Mutating a nanobody against a Synergistota pyrimidine/purine nucleoside phosphorylase

Target phosphorylase: MNVIKNVDIAVNANVYNDGKVTSRTFWTKEGMKKTIGILLPGRYSFSTDGEEKVEITSGFIEVKIHPSCSWVRYGEGEFYVLPASTSFELQCKEIVEYVCSYSNN

Starting nanobody: EVQLVESGGGLVKPGGSLRLSCAASGRTFGINTMAWFRQAPGKEREFVSAISRGGYAIYADSVKGRFTISRDNAKNSLYLQMNSLRAEDTAVYYCAAAHGNFLITDESSFRYWGQGTLVTVSS

Predicted complex (target, then binder):
Amino acid sequence: MNVIKNVDIAVNANVYNDGKVTSRTFWTKEGMKKTIGILLPGRYSFSTDGEEKVEITSGFIEVKIHPSCSWVRYGEGEFYVLPASTSFELQCKEIVEYVCSYSNN
Amino acid sequence: EVQLVESGGGLVKPGGSLRLSCAASGRTFGINTMAWFRQAPGKEREFVSAISRGGYAIYADSVKGRFTISRDNAKNSLYLQMNSLRAEDTAVYYCAAAHGNFLITDESSFRYWGQGTLVTVSS
């Protein structure tokens, strides 16, 4: 089942790279912060604040997490973890959809 | 809507220091990332530094070790301490802000912009 029910949702979207990467923040009933988003084909560089778990819901993405020099590929149903305060790169040749969960300790 | 107002620009000799400030007002509760960009005469606007709400900062290579970004979340304020200034640091400095959770260097990822403050480094 690919439905997340009963959420509070932010009215304003998160928009990056001239619209090529977008997401929308929402909070579950338990108060967990998440984003759901889309990447258009391209290569992108970001850095995290806190730790993030990213689950791919459609498409294939390659991820390179500093200090590693290696790209790792993830597809639908797979996930990766981005450590806090970490630079990373993403690349994809197709539209990628994802859900990101934020650790708050 | 969010409004950003920069201050602290001015004329300074090479090797000198300046501290820029940016005050954010309006609907600031959703702002996670703040940044400084600069534009020298005749050049494209370039990234200088960004900082997350949690205090994690990134810098352009050209300013690492000389510039320090900081923010005061309670005051909705952003700062840039610029030391060891060089002639090539002469530019209009812009404050920028975004809702997104990622730190990023791309100016198209920032929704809100200030009007800029001029920094001139010359003998």

The target site combines strand residues, including Tyr16, Phe46, Ser47, Phe88 and Tyr102, with loops bearing Asn17, Asp18 and Asp49. The binder's CDR3 lies against the strands, while its CDR2 meets the Asp49 loop. Numbering is sequential along each chain rather than by an antibody scheme, and mutations are always in the binder. All structures and outcomes are computed predictions, so real binding may differ. Each variant is made from the incumbent, the best design so far.

1. Q: Imagine the starting design with Ser52Gly/Gly54Asn/Phe102Leu. How would its affinity compare?

A: Predicted affinity is far higher, and this variant becomes the incumbent. Binder Leu102 keeps the phenylalanine's contacts with target Tyr16, Phe46, Glu52 and Phe88 and adds Thr48. CDR2 gives up Ser52's hydrogen bond to target Asp49, but binder Arg53 and Tyr56 gain backbone bonds to that aspartate, and Asn54 and Tyr56 pack against it. Either loop may fit better, and no single mutation can take the credit.

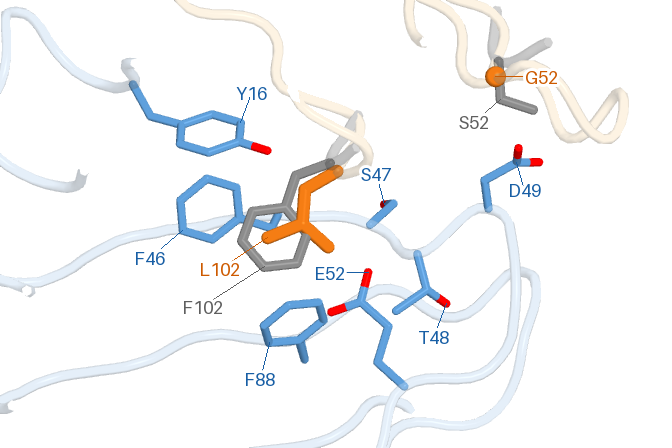
Phe102Leu and Ser52Gly near target Tyr16, Phe46, Asp49 and Phe88, with old side chains gray, new ones orange and target residues blue. Dashes in these pictures mark polar contacts in a single prediction; the text goes by what most predictions agree on, which may be fewer bonds.

2. Q: Would Asn101Asp/Leu103Thr/Asp106Arg outcompete the incumbent?

A: No, it is predicted to lose badly. In the incumbent, Asn101 hydrogen-bonds to target Lys33 and Tyr102, and binder Leu103 pairs backbones with target Ser47. The variant cannot be placed reliably, so there are no new contacts to explain the loss.

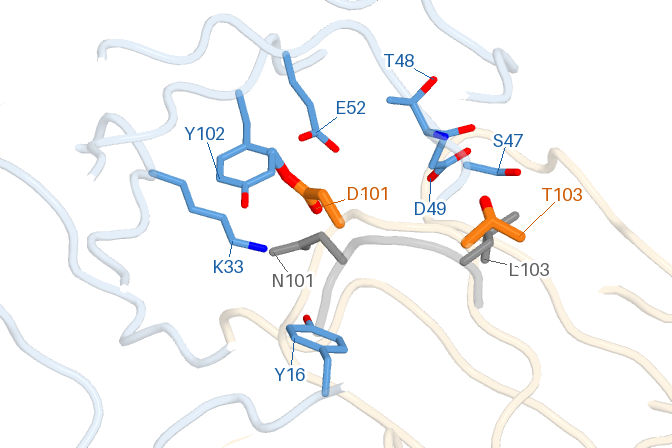
Asn101Asp and Leu103Thr with target Lys33, Ser47 and Tyr102.

3. Q: True or false: Tyr56Lys changes binding very little.

A: False; modelled binding deteriorates. Like tyrosine, this CDR2 lysine touches target Asp49 and Ser85, but it forms no salt bridge with the aspartate. The contacts leave the loss unexplained, though a ring may cover this surface better.

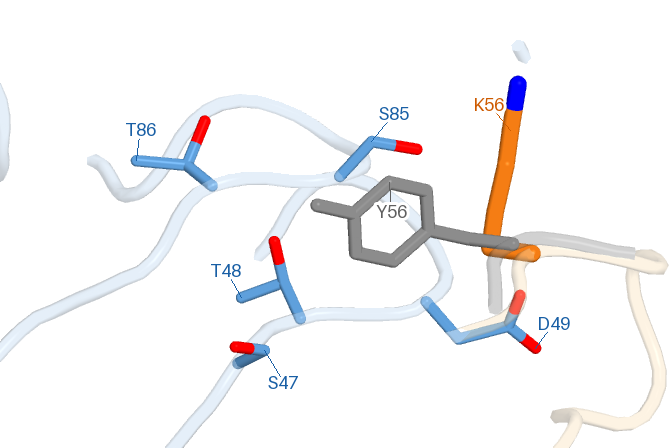
Tyr56Lys beside target Asp49 and Ser85.

4. Q: What is the net effect of Tyr56Leu/Gly100Thr/Leu102Lys?

A: A large predicted loss. Binder Leu56 retains the tyrosine's contacts, Thr100 presses on target Asn14 and Tyr16, and binder Asn101 loses its bond to target Tyr102. The new Lys102 forms a salt bridge with target Glu52, but placing a charge among aromatic rings may cost more than that returns.

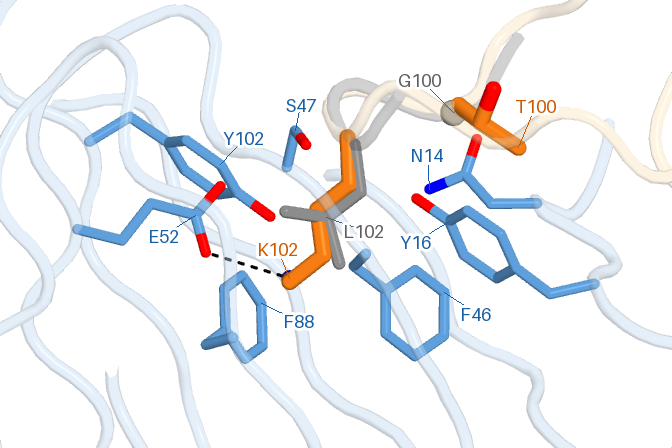
Leu102Lys and Gly100Thr among target Asn14, Tyr16, Phe46 and Glu52.

5. Q: If the incumbent acquired Gly55Met/Ile58Arg/His99Tyr, which way would binding move?

A: Sharply downward, by prediction. Binder Arg58 gains hydrogen bonds to target Ser47 and Ser87, while Met55 and Tyr99 contact much what their predecessors did. However, binder Tyr56, Asn101 and Leu102 lose bonds to target Asp49, Tyr102 and Tyr16 respectively, suggesting that both loops are unsettled.

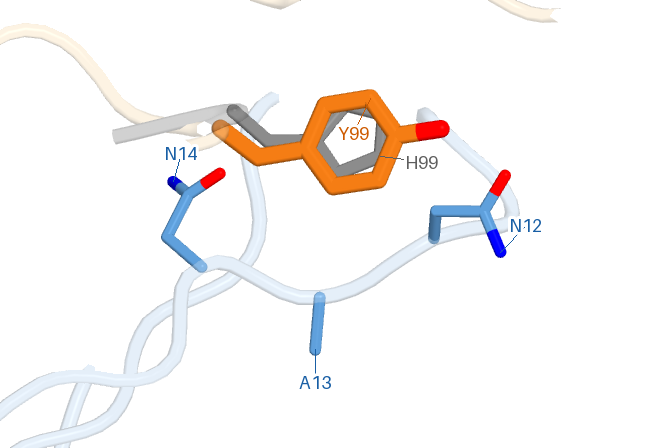
His99Tyr beside target Asn12, Ala13 and Asn14.

6. Q: Does Asn54Arg/His99Asp/Leu102Phe hurt binding?

A: Yes, computed binding suffers greatly. Arginine at 54 adds contact with target Gly50, but aspartate at 99 leaves target Asn12. The restored phenylalanine lacks leucine's packing with target Thr48 and backbone bond to Tyr16. This fits a preference for leucine without isolating it.

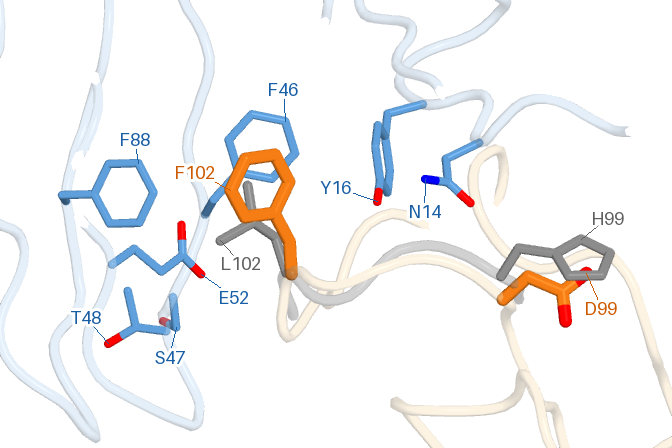
Leu102Phe and His99Asp with target Asn14, Tyr16, Phe46 and Thr48.

7. Q: Imagine a binder differing from the incumbent only by Gly100Ala. How would its affinity compare?

A: Expected affinity is far lower. The CDR3 glycine only grazes target Asn14 and Tyr16, whereas alanine rests against Tyr16. Binder Leu102 loses its backbone bond to that tyrosine, and His99 parts from target Asn12. Even a methyl group seems to displace the loop.

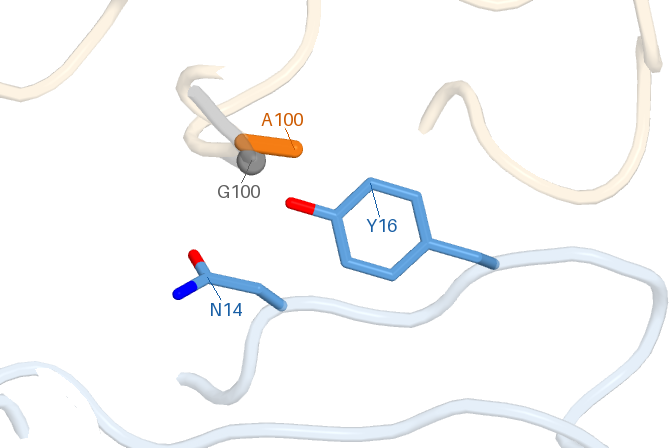
Gly100Ala beside target Asn14 and Tyr16.

8. Q: Would His99Gln/Asn101Val/Leu103Tyr outcompete the incumbent?

A: No, it is expected to fall far behind. The original CDR3 residues contact target Asn12, Tyr102 and Ser47 respectively, and valine cannot make asparagine's side-chain hydrogen bonds. With no trustworthy model of this complex, the cause stays open.

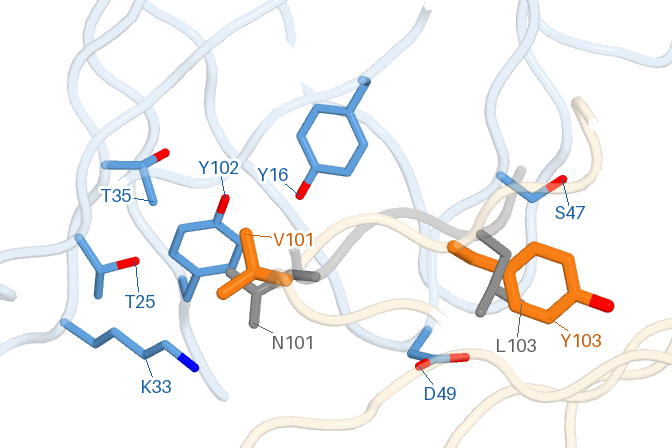
Asn101Val and Leu103Tyr near target Lys33, Ser47 and Tyr102.

9. Q: True or false: Ile104Phe changes binding very little.

A: False; predicted binding deteriorates severely. Both side chains lie against target Tyr16 and Phe46. With the ring present, binder Leu102 loses its backbone bond to target Tyr16, and binder Tyr56 and His99 lose packing with target Asp49 and Asn12. The extra bulk probably shifts CDR3.

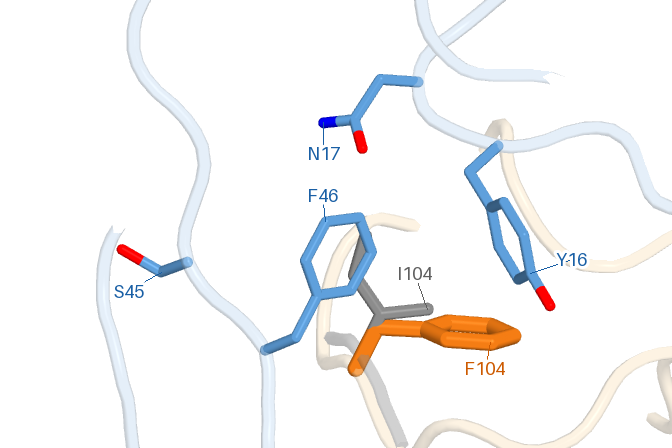
Ile104Phe beside target Tyr16 and Phe46.

10. Q: What is the net effect of Tyr56His/His99Tyr/Asn101Phe?

A: Essentially none is predicted, so the incumbent stays. Binder Phe101 trades hydrogen bonds to target Lys33 and Tyr102 for broader packing across Thr25, Lys33, Thr35 and Tyr102, keeping its backbone bond to Tyr16. Binder His56 adds a bond to target Asp49's backbone, and Tyr99 maintains contact with target Asn12. Gains and losses may cancel.

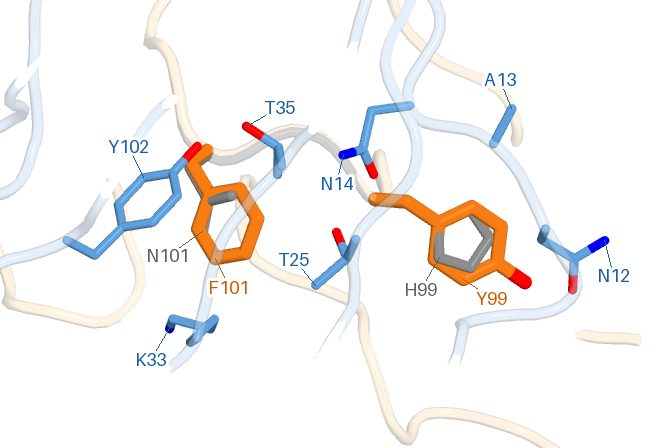
Asn101Phe and His99Tyr with target Asn12, Thr25, Lys33, Thr35 and Tyr102.

11. Q: If the incumbent acquired Leu102Ile, which way would binding move?

A: Steeply downward in the model. Isoleucine still meets target Tyr16, Phe46 and Phe88, but swaps Glu52 for Ser47 and loses the backbone bond to Tyr16. Binder Asn101 also loses its bond to target Tyr102. Since the isomers are similarly hydrophobic, branching next to the backbone is the likely problem.

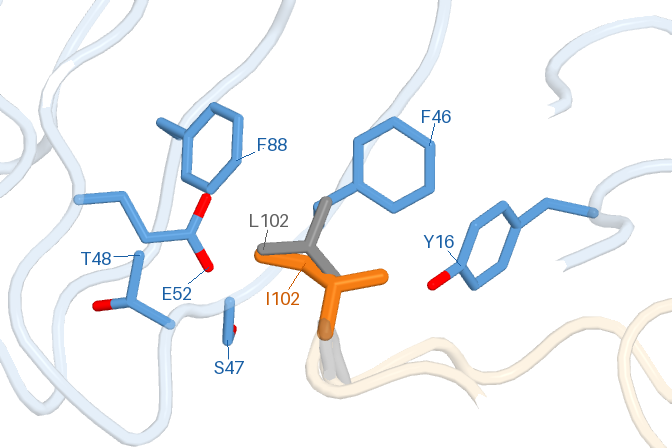
Leu102Ile among target Tyr16, Phe46, Glu52 and Phe88.

12. Q: Does Gly100Ser hurt binding?

A: Yes, the predicted damage is large. Serine makes its own hydrogen bond to target Tyr16, but binder Asn101 and Leu102 both lose their backbone bonds to it. As with alanine, there appears to be too little room for a side chain.

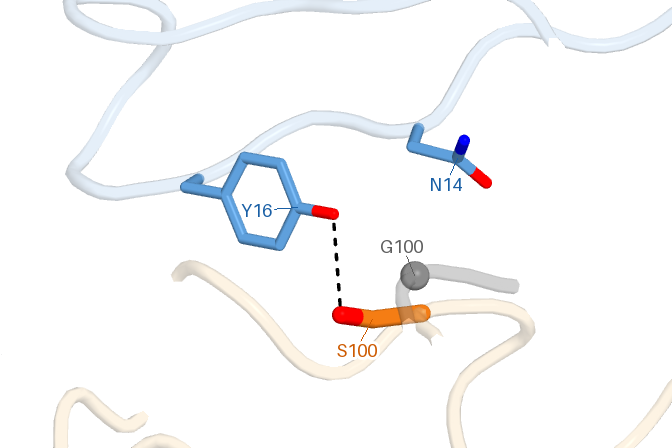
Gly100Ser next to target Asn14 and Tyr16.

13. Q: Imagine the incumbent with Tyr56Leu/His99Met/Asn101Met. How would its affinity compare?

A: Computed affinity is much lower. Leucine at 56 lets go of target Asp49, methionine at 99 leaves target Asn12, and methionine at 101 touches target Lys33 and Tyr102 without hydrogen-bonding to them. Binder Leu102 also loses its bond to target Tyr16. Any of these could contribute.

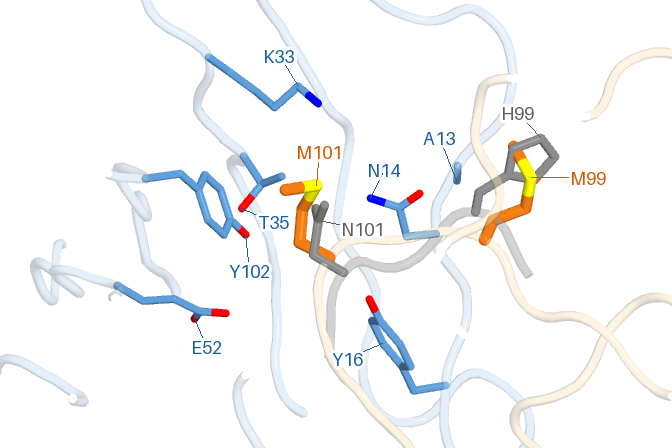
Asn101Met and His99Met near target Asn14, Tyr16, Lys33 and Tyr102.

14. Q: Would Leu102Gly outcompete the incumbent?

A: No, it is predicted to lose heavily. Glycine abandons the packing against target Tyr16, Phe46 and Phe88, while binder Tyr56 and Asn101 lose backbone bonds to target Asp49 and Tyr16. Leucine appears to be a hydrophobic anchor that steadies both loops.

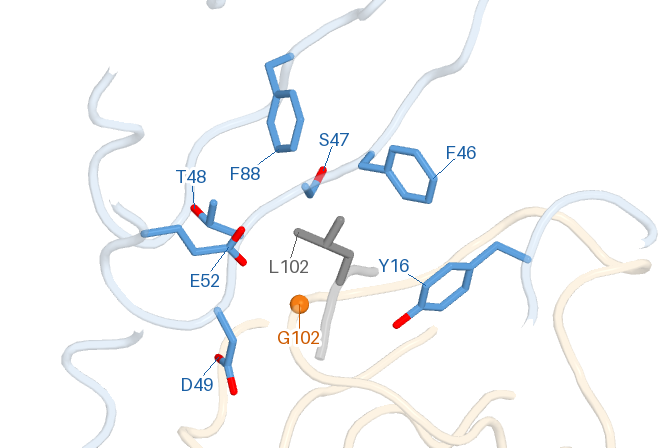
Leu102Gly among target Tyr16, Phe46 and Phe88.

15. Q: True or false: Ile104Thr changes binding very little.

A: False; modelled binding improves, and this variant becomes the incumbent. Threonine stays against target Phe46 but no longer packs with Tyr16. A lost contact does not itself explain a gain, though a smaller, more polar side chain may sit more easily here, consistent with phenylalanine's poor showing.

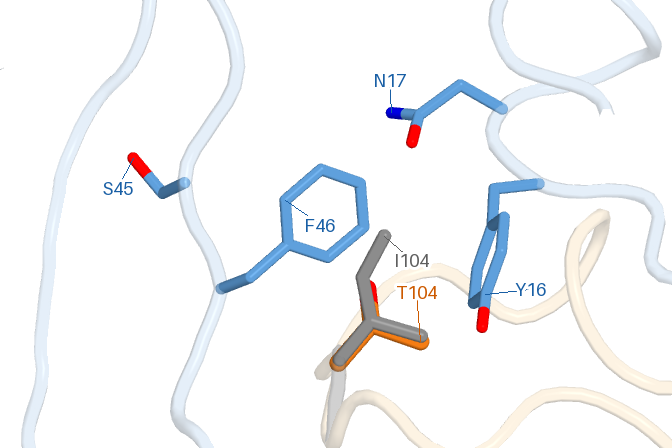
Ile104Thr near target Tyr16, Asn17, Ser45 and Phe46.

16. Q: What is the net effect of Phe29Ser on the new incumbent?

A: No appreciable change is predicted, and Phe29 is retained. This CDR1 ring leans on target Trp27, whereas serine finds no lasting contact, so the aromatic pairing apparently contributes little.

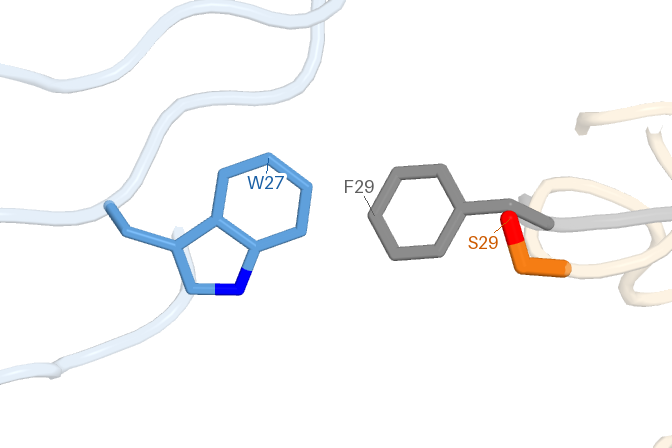
Phe29Ser beside target Trp27.

The best design is variant 15, carrying Ser52Gly/Gly54Asn/Phe102Leu/Ile104Thr. Its interface is confidently modelled, and it is predicted to bind far better than the start.

Final nanobody: EVQLVESGGGLVKPGGSLRLSCAASGRTFGINTMAWFRQAPGKEREFVSAIGRNGYAIYADSVKGRFTISRDNAKNSLYLQMNSLRAEDTAVYYCAAAHGNLLTTDESSFRYWGQGTLVTVSS

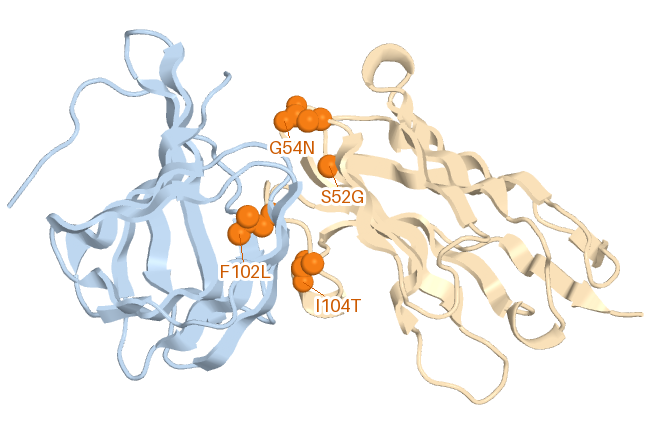
The final complex, with the target pale blue, the binder pale orange and side chains differing from the start as orange spheres.

Against this target, the predictions favor a CDR3 with leucine at 102 nestled among target Tyr16, Phe46, Thr48 and Phe88, glycine at 100, and compact threonine at 104. That arrangement retains backbone bonds from binder 101 and 102 to target Tyr16, and from binder 103 to target Ser47. Asparagine suits binder 101, although phenylalanine is tolerated in one combination. In CDR2, they favor backbone bonds from 53, 54 and 56 to target Asp49, as seen with Gly52 and Asn54, and tyrosine over lysine at 56. They disfavor side chains at 100, isoleucine or glycine at 102, a bulky ring at 104, and new contacts that come at the expense of the existing backbone bonds.